# Tuning a nanobody against a bacterial iron-sulfur cluster carrier protein

The starting design was a 113-residue nanobody (VHH) modelled with all of its CDRs against a bacterial iron-sulfur cluster carrier protein. The structures and binding outcomes below were computed, and none was measured experimentally.

Target sequence: MNSEQDKPIVEQSQPASQNTQSEVDPLELQQRIIRVLRSIFDPEIPVNIYDLGLIYKLEVQPTGEVYIRMTLTSPMCPSAATLPYEVEQKVRQVPGVKEVKLELVWDPPYHPSMMSDAARIQLGFFD

Starting nanobody: DVQLQASGGGSVQAGGSLRLSCVASQNVSKFPVVGWYRQVPGSQRERVALIILGHTEYAGSVEGRFTISRDNAKNSIYLQMNNLKPEDSAVYYCRALKYDIYWGQGTQVTVSS

Modelled complex:
């Protein structure tokens, strides 16, 4: 049963005019960014960084300016040098994004309770 | 493939202690999640204690009484169970997760009142 599109979602007409002055719907742009973040996986645990809870703040402006505050599961992991860079580069490639500011923070420290329920189900924590 | 071998179960009076051990056939340090679950017949397997990315989590019913630990040199995961209660009686399973989930065979814990 192939039903990914059975919800009554308004089909986007061609609002090409949304790009005339770098104006975008911030909510639509935010959803595009979240989909990209869900495609980026932590190197230690097989969970995408969004559902893992590594994104502490995501702010999107109509101008295409994006602010991300994120953490990592461990500051001692070798990927600590590369994962924030990967996030920034992939978000920068999202159509409608003009600028990305990413802050890597350690407060509050990451805790596994920050995982979404979906991630915890995927890992079998509720079974 | 990873084999997990659980042991240390047995019968004990309420208030007593037991230590469960789980020996892995491979290096346990490679697993971001290790832990213990338990199951009473007719119920779903429930989480008891986990080590997730170096952090411990406990079921509320065992917090303060049980301690999970890992010894990477011995490829072992332990559950120290103190102040045991009859409601702790169950089959206990160790579990390790990376890309796949690996379970040990169960070890029975029986706590008499």
């Amino acid at each position: 049963m192939n039903s990914e599109q059975d919800k009554p979602i308004v089909e986007q007409s061609q609002p090409a005019s949304q790009n005339t002055q770098s104006e975008v719907d911030p909510l639509e742009l935010q959803q595009r960014i979240i989909r990209v973040l869900r495609s980026i996986f932590d190197p230690e645990i097989p969970v995408n960084i969004y559902d893992l809870g590594l994104i502490y703040k995501l702010e999107v402006q109509p101008t295409g300016e994006v602010y991300i505050r994120m953490t990592l599961t461990s500051p001692m992991c070798p990927s600590a040098a590369t994962l924030p860079y990967e996030v920034e580069q992939k978000v920068r490639q999202v159509p409608g994004v003009k600028e990305v500011k990413l802050e890597l923070v350690w407060d509050p420290p990451y805790h596994p309770s920050m995982m979404s329920d979906a991630a915890r189900i995927q890992l079998g924590f509720f079974d | 493939d990873v084999q997990l071998q659980a042991s240390g179960g047995g019968s004990v009076q309420a208030g007593g202690s037991l230590r469960l051990s789980c020996v892995a056939s491979q290096n346990v340090s490679k697993f971001p999640v290790v832990g213990w679950y338990r199951q009473v017949p007719g119920s779903q397997r429930e989480r008891v204690a986990l080590i997730i990315l170096g952090h411990t989590e406990y079921a509320g019913s065992v917090e303060g009484r049980f301690t999970i630990s890992r010894d990477n040199a011995k490829n072992s995961i332990y559950l120290q169970m103190n102040n045991l209660k009859p409601e702790d009686s169950a089959v206990y399973y160790c579990r390790a997760l990376k890309y796949d989930i690996y379970w040990g065979q169960g070890t029975q814990v029986t706590v008499s009142s």

Numbering runs sequentially along each chain and follows no antibody scheme. Much of the starting interface was hydrophobic. The binder's Val33 (CDR1), Leu50 and Ile52 (CDR2) gathered around target Phe125, with Ile52 also reaching Pro112. Binder Pro32 and Leu53 rested on target Ile45, and Leu53 also touched Thr73. In CDR3, Leu97 lay against target Leu123 and Tyr99 against target Pro46.

The binder's Tyr37, His55 and Arg95 hydrogen-bonded to the target backbone at Gly124, Tyr110 and Leu123, respectively. Target Arg120 formed a salt bridge with binder Glu57 but also sat near the like charge of framework Arg47.

Every mutation was on the binder, and each step was compared with the baseline, meaning the best design up to that point.

## Step 1: Glu57→Tyr

As long as Glu57→Tyr was the only change, the binder was predicted to underperform the baseline by a wide margin. This CDR2 glutamate had been paired with target Arg120, and the variant had no reliable bound pose. A neutral ring cannot keep a salt bridge, so the likely problem was losing that pairing without compensation. The mutation was dropped.

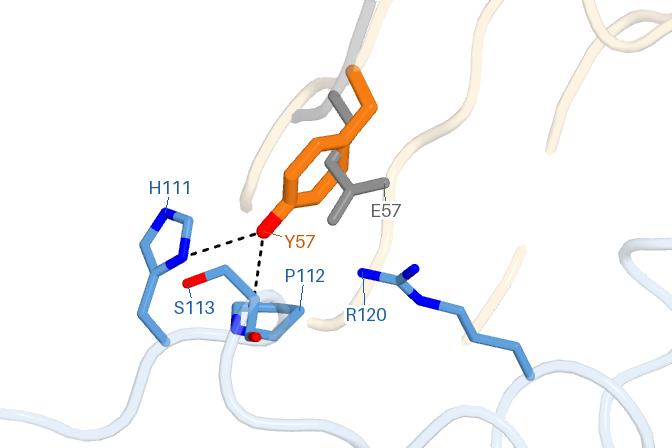
Glu57→Tyr near target His111, Pro112, Ser113 and Arg120, with the old side chain in gray, the new one in orange and target residues in blue. Dashes in these pictures mark polar contacts in a single prediction; the text follows the consensus of the predictions, so the two can differ.

## Step 2: Ile52→Tyr + Arg95→Asn

Our calculations indicated that Ile52→Tyr + Arg95→Asn strongly disfavored complex formation. Ile52 had packed against target Pro112 and Phe125, while Arg95 had reached from CDR3 to the Leu123 backbone. Tyrosine may have been too bulky, or asparagine too short, but the variant could not be placed with confidence and the two effects could not be separated. Neither mutation was kept.

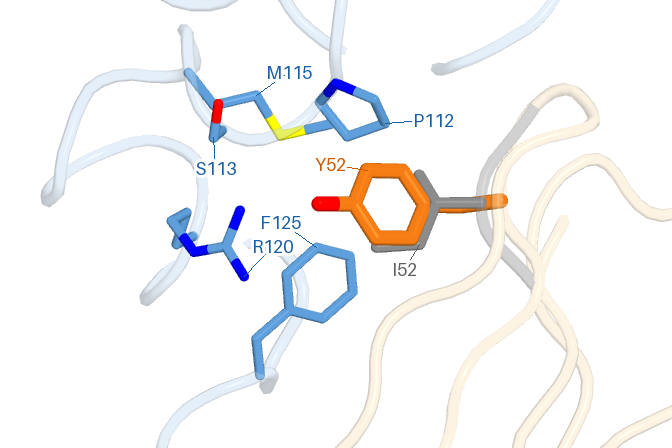
Ile52→Tyr, with the variant overlaid on the earlier pose, beside target Pro112, Ser113, Met115, Arg120 and Phe125.

## Step 3: Ile52→Leu

Ile52→Leu on the binder: predicted binding down relative to the baseline. The packing on target Pro112 and Phe125 gave way to an uncertain pose. Leucine is the same size as isoleucine and similarly hydrophobic, but it branches one carbon farther from the backbone. That suggested shape mattered at this site, and Ile52 stayed.

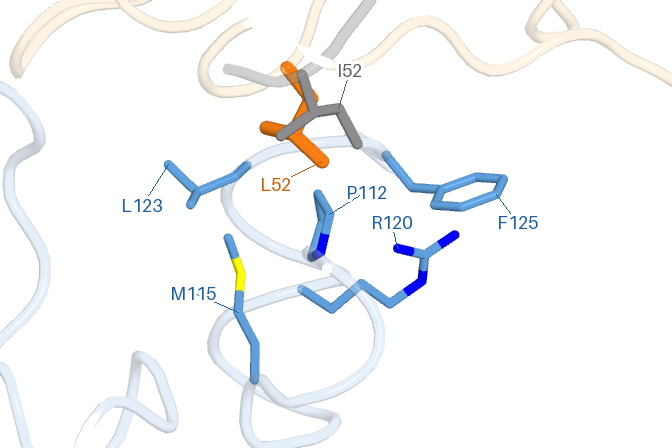
Ile52→Leu among target Pro112, Met115, Arg120, Leu123 and Phe125.

## Step 4: Leu97→Val

The Leu97→Val variant was predicted to leave the binder less able to bind the target. Leu97 had leaned on target Leu123, and no dependable pose emerged with valine. The shorter side chain plausibly lacked the reach for that contact, so the baseline was unchanged.

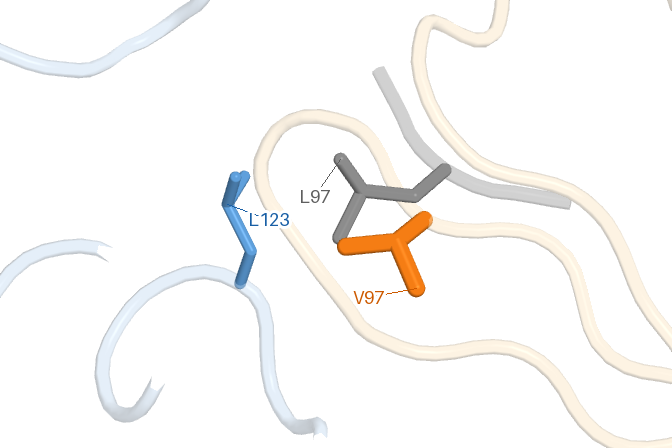
Leu97→Val next to target Leu123.

## Step 5: Val33→Glu + Leu53→Trp + Lys98→Val + Tyr99→Phe

For Val33→Glu + Leu53→Trp + Lys98→Val + Tyr99→Phe, the computed affinity was seemingly far lower than the baseline's. Val33 had contacted target Phe125, and Leu53 had covered Ile45 and Thr73. Tyr99 had packed on target Pro46, which Lys98 only grazed.

The new pose was unresolved. A charge beside Phe125 and a large indole beside Ile45 were both reasonable suspects, but no single mutation could be blamed, and the set was discarded.

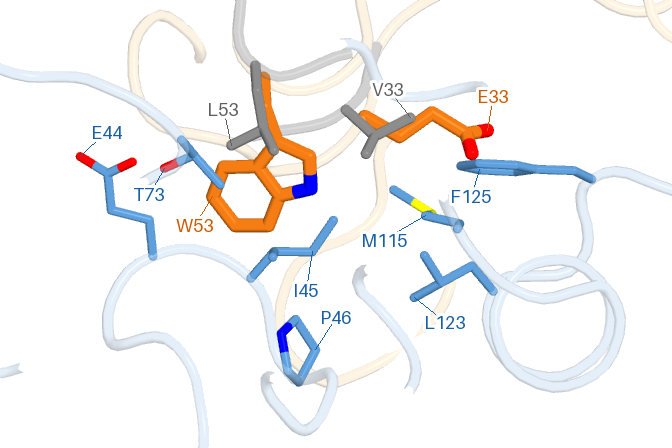
Leu53→Trp and Val33→Glu, superimposed on the earlier pose, with target Glu44, Ile45, Pro46, Thr73, Met115, Leu123 and Phe125.

## Step 6: Ile52→Leu + Arg95→Tyr

With Ile52→Leu + Arg95→Tyr included, the binder was expected to underperform the baseline. The mutations replaced the residues that packed on target Pro112 and Phe125 and bonded to the Leu123 backbone, and the model settled on no clear arrangement. Leu52 alone had already cost ground in step 3, so this showed mainly that Tyr95 did not rescue it. Both were left behind.

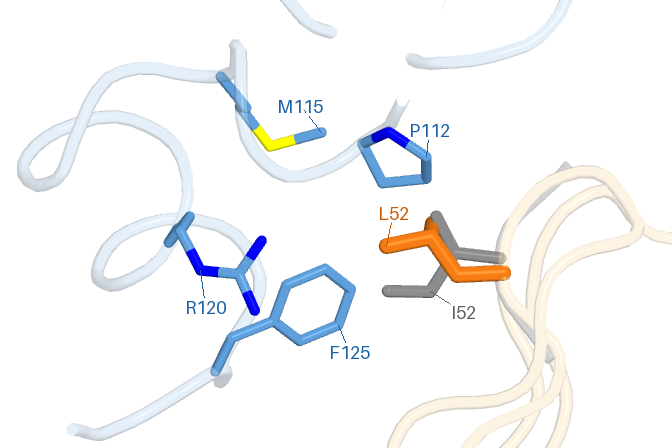
Ile52→Leu with target Pro112, Met115, Arg120 and Phe125.

## Step 7: Ile52→Lys + Arg95→Lys

The calculations indicated that Ile52→Lys + Arg95→Lys heavily disfavored the complex. No trustworthy pose remained. Lysine at 52 would bring a charge to the nonpolar contact with target Pro112 and Phe125, near the positive Arg120. Lysine at 95 kept the charge but might not reproduce arginine's hydrogen bond to Leu123. Either could have contributed, and the starting design remained the baseline.

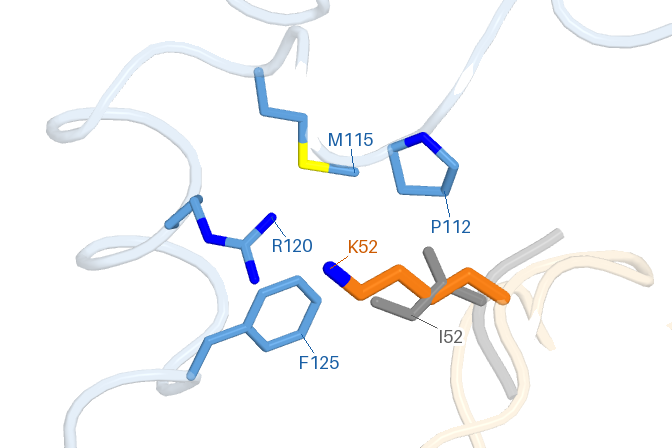
Ile52→Lys, laid over the earlier pose, near target Pro112, Met115, Arg120 and Phe125.

## Step 8: Val33→Thr + Ile52→Val + His55→Phe + Glu57→Tyr

Val33→Thr + Ile52→Val + His55→Phe + Glu57→Tyr on the binder: modelled binding up against the baseline. All four were carried forward.

Thr33 exchanged valine's contact with target Phe125 for a hydrogen bond to the Leu123 backbone. Val52 kept Phe125 and moved from Pro112 to Leu123. Phe55 gave up histidine's hydrogen bond to Tyr110 and packed on His111 and Pro112, while Tyr57 traded the Arg120 salt bridge for Pro112 and Phe125.

Unmutated residues shifted too. Binder Pro32 left Ile45 for Leu123, Leu53 left Thr73 and gained Met115 and Leu123, and Arg95 lost its bond to Leu123.

The same Tyr57 had fared badly alone in step 1. Perhaps the smaller Val52 and the neighboring Phe55 let its ring settle onto the hydrophobic surface, although the gain could be credited only to the group.

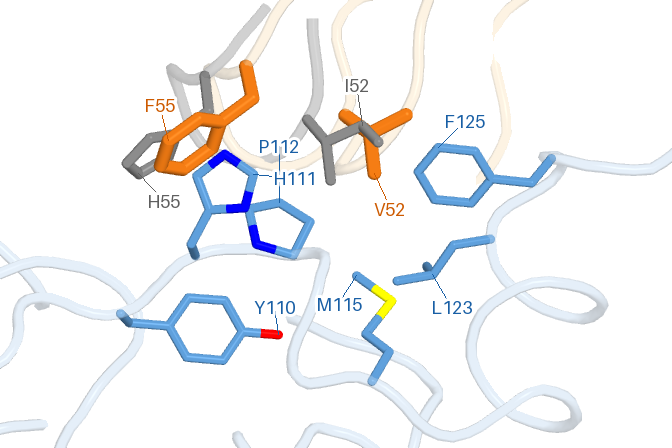
Ile52→Val and His55→Phe with target Tyr110, His111, Pro112, Met115, Leu123 and Phe125.

## Step 9: Thr33→Ser + Tyr57→Lys

The Thr33→Ser + Tyr57→Lys variant was modelled as much less able to bind the target. Its placement was uncertain. Serine kept a hydroxyl that could in principle bond to target Leu123, but lacked threonine's methyl group. Lysine replaced the ring on target Pro112 and Phe125 with a flexible, charged chain. The latter looked more disruptive, though it was not isolated, and neither was adopted.

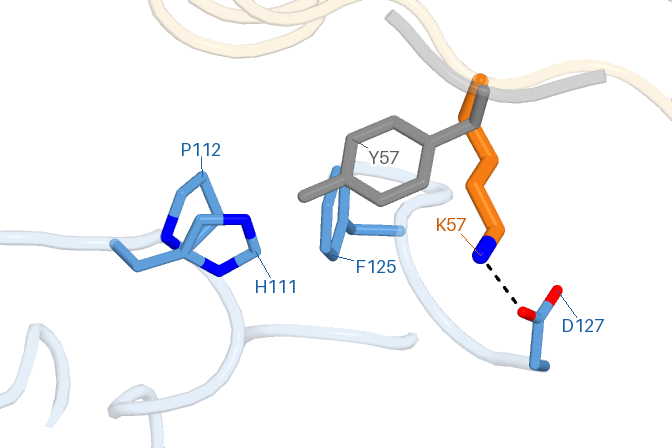
Tyr57→Lys beside target His111, Pro112, Phe125 and Asp127.

## Step 10: Phe55→Thr

The Phe55→Thr variant's predicted affinity appeared far lower than the baseline's. Phe55 had lain across target His111 and Pro112, and the threonine variant had no convincing pose. Both histidine and phenylalanine had offered Pro112 a flat ring, which a small polar side chain probably could not replace. Phe55 was retained.

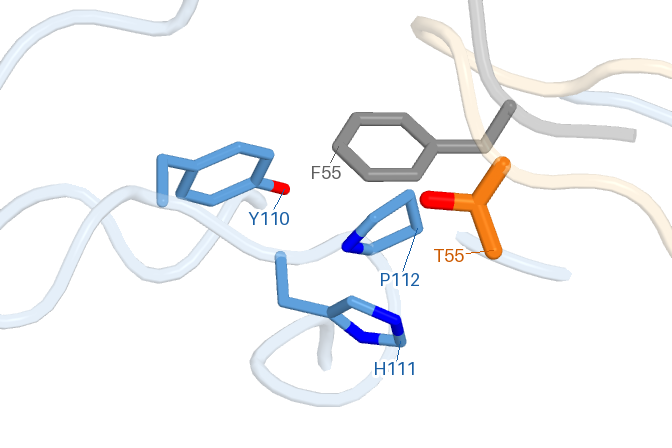
Phe55→Thr near target Tyr110, His111 and Pro112.

## Step 11: Leu97→Lys

As long as Leu97→Lys was included, the binder was predicted to outbind the baseline, and this became the new baseline. Lysine preserved leucine's contact with target Leu123 and extended it to Gly124. Elsewhere, binder Pro32 gained Pro46 and Phe55 gained Tyr110, while Leu53 lost Met115.

Lysine's long hydrocarbon stem can pack like a hydrophobic residue while its charged tip stays exposed, here in the vicinity of the acidic target Asp127. Together with the valine result in step 4, this suggested that reach mattered at position 97.

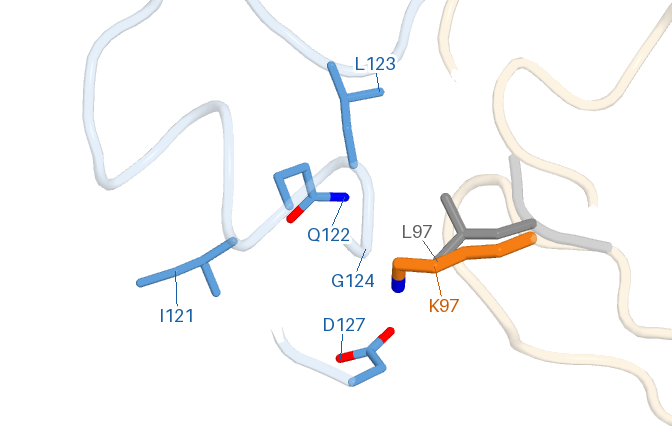
Leu97→Lys alongside target Ile121, Gln122, Leu123, Gly124 and Asp127.

## Step 12: Tyr57→Ile + Arg95→Asn + Lys97→Asn + Ile101→Tyr

Our calculations indicated that Tyr57→Ile + Arg95→Asn + Lys97→Asn + Ile101→Tyr sharply disfavored binding. In the baseline, Tyr57 packed on target Phe125 and Lys97 on Leu123 and Gly124. Arg95 now formed a salt bridge with target Asp127, which Ile101 just brushed.

The variant yielded no firm pose. Removing an aromatic ring and two long, positive side chains probably weakened several contacts at once, and the set was rejected.

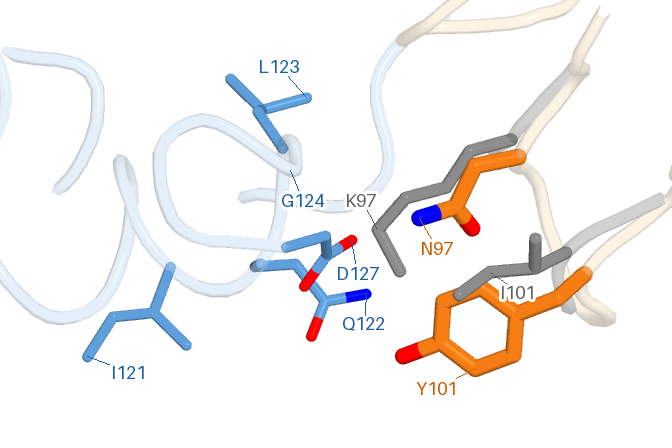
Lys97→Asn and Ile101→Tyr, overlaid on the earlier pose, with target Ile121, Gln122, Leu123, Gly124 and Asp127.

## Step 13: Val28→Ile + Val52→Leu + Tyr57→Asp + Lys97→Leu

Val28→Ile + Val52→Leu + Tyr57→Asp + Lys97→Leu on the binder: predicted binding well down from the baseline. Val28 had no persistent target contact, but the others had covered target Leu123, Gly124 and Phe125. The pose became unreliable. Leu52 had been unfavorable before, Asp57 put a charge where a ring had met Phe125, and Leu97 undid step 11. Their shares of the loss were unknown, and the baseline stood.

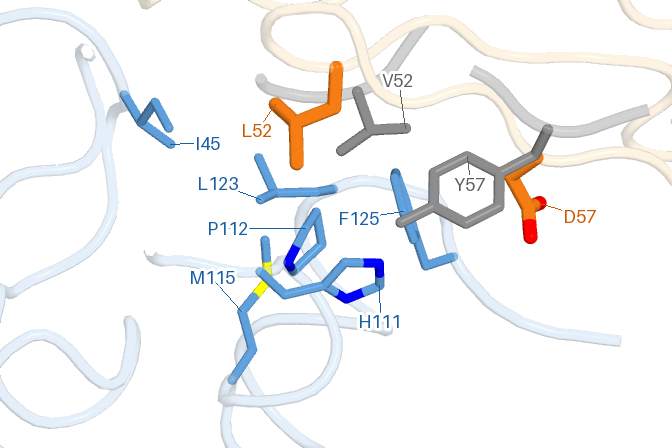
Val52→Leu and Tyr57→Asp with target Ile45, His111, Pro112, Met115, Leu123 and Phe125.

## Step 14: Pro32→His + Tyr99→Phe

The Pro32→His + Tyr99→Phe variant was expected to be far less able to bind the target. Pro32 had contacted both target Pro46 and Leu123, and Tyr99 had also rested on Pro46. The variant could not be positioned reliably. Histidine may have crowded the site or loosened CDR1, but the missing tyrosine hydroxyl could not be excluded as a cause. Neither change went forward.

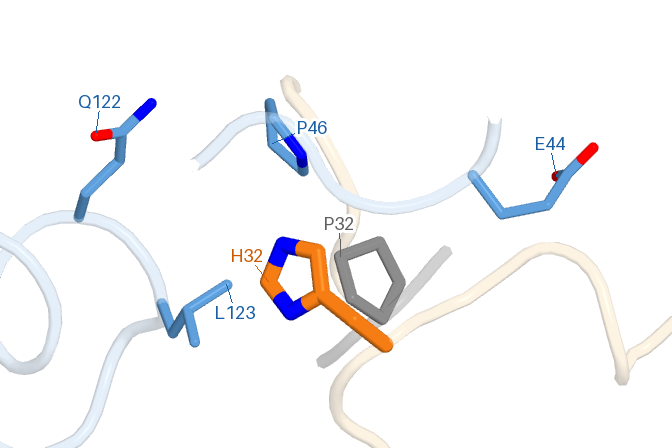
Pro32→His near target Glu44, Pro46, Gln122 and Leu123.

## Step 15: Val28→Ile + Asp100→Gly

The Val28→Ile + Asp100→Gly variant's computed affinity was seemingly higher than the baseline's, and both mutations were kept. Neither position made a lasting target contact before or after, and binder Phe55 lost its contact with Tyr110, so the contacts did not explain the gain. Glycine might have eased the CDR3 conformation, or removing a negative charge might have helped near an acidic target, but these were guesses.

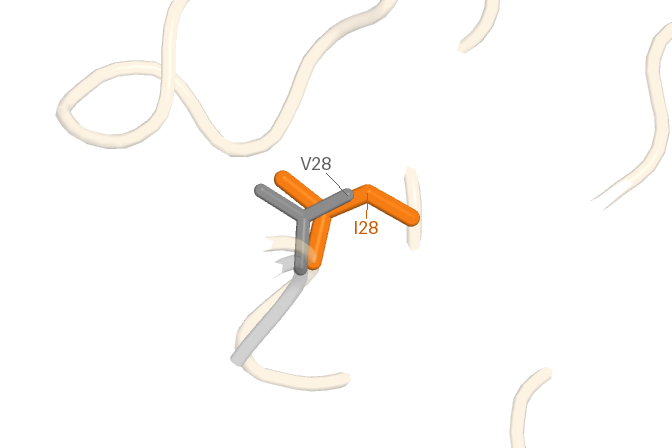
Val28→Ile, with no target residue close enough to be drawn.

## Step 16: Val52→Ile + Tyr99→Ala

With Val52→Ile + Tyr99→Ala in place, the binder was predicted to fall far short of the baseline. Ile52 still packed on target Leu123 and Phe125, but Ala99 no longer held the contact with Pro46. Binder Leu53 regained Met115, and Thr33 stopped packing on Leu123. The missing ring at 99 was the most obvious loss, and the pair was not kept.

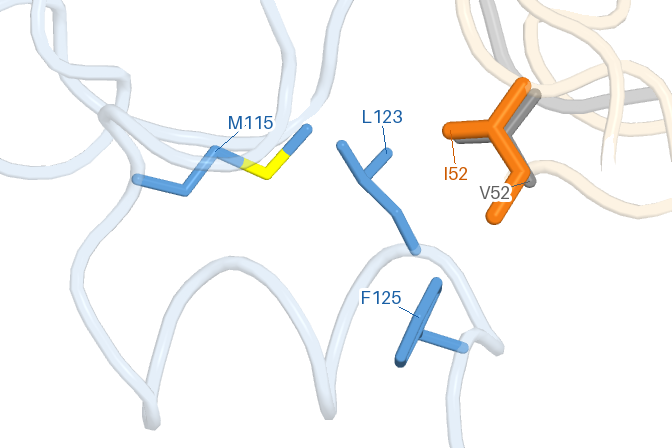
Val52→Ile with target Met115, Leu123 and Phe125.

## Step 17: Val52→Ile

Our calculations indicated that Val52→Ile alone was roughly neutral toward complex formation, so Val52 stayed. Isoleucine kept target Phe125 but not Leu123, and binder Thr33 again lost its packing on Leu123. In exchange, Leu53 reached Met115 and framework Arg47 bonded to the Asp127 backbone. This result pointed to Tyr99→Ala as the main cause of the drop in step 16.

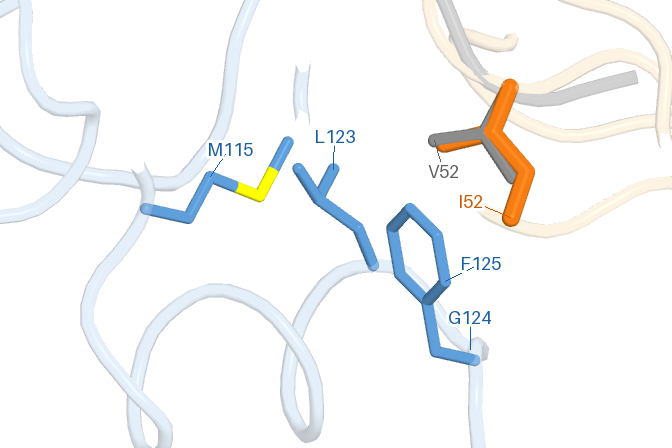
Val52→Ile near target Met115, Leu123, Gly124 and Phe125.

## The final design and what the target wants

The best design came from step 15 and carried Val28→Ile + Val33→Thr + Ile52→Val + His55→Phe + Glu57→Tyr + Leu97→Lys + Asp100→Gly. It was predicted to bind far better than the start, with a confidently modelled interface.

Final nanobody: DVQLQASGGGSVQAGGSLRLSCVASQNISKFPTVGWYRQVPGSQRERVALIVLGFTYYAGSVEGRFTISRDNAKNSIYLQMNNLKPEDSAVYYCRAKKYGIYWGQGTQVTVSS

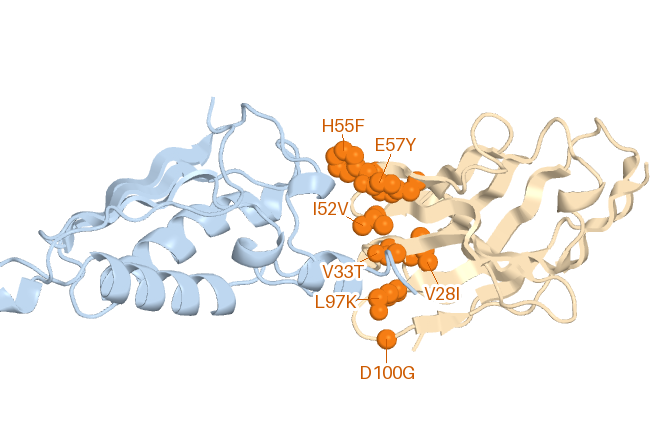
The whole final complex, with the target in pale blue, the binder in pale orange and side chains that differ from the start as orange spheres.

The predictions favored close coverage of the target's helical Leu123 and nearby Phe125. Binder Pro32, Thr33, Val52, Leu53 and Lys97 all met Leu123, with Thr33 also bonding to its backbone and Leu53 extending to Ile45. Position 52, which also met Phe125, did best with a β-branched hydrophobic residue, valine or isoleucine.

Rings were favored against the target's prolines: binder Phe55 on His111 and Pro112, Tyr57 on Pro112 and Phe125, and Tyr99 on Pro46 alongside Pro32 and Lys98. Tyr57 was accepted only together with its companion mutations. In CDR3, the models favored long, positive side chains, with Arg95 and Lys97 both forming salt bridges to target Asp127 in the final complex.

The clearest things to avoid were shrinking the rings at 55 and 99, shortening 97, putting leucine at 52, and giving up the Glu57 salt bridge without reshaping its surroundings. Charges placed on the Pro112 and Phe125 surface also accompanied large predicted losses, though always in combination with other mutations.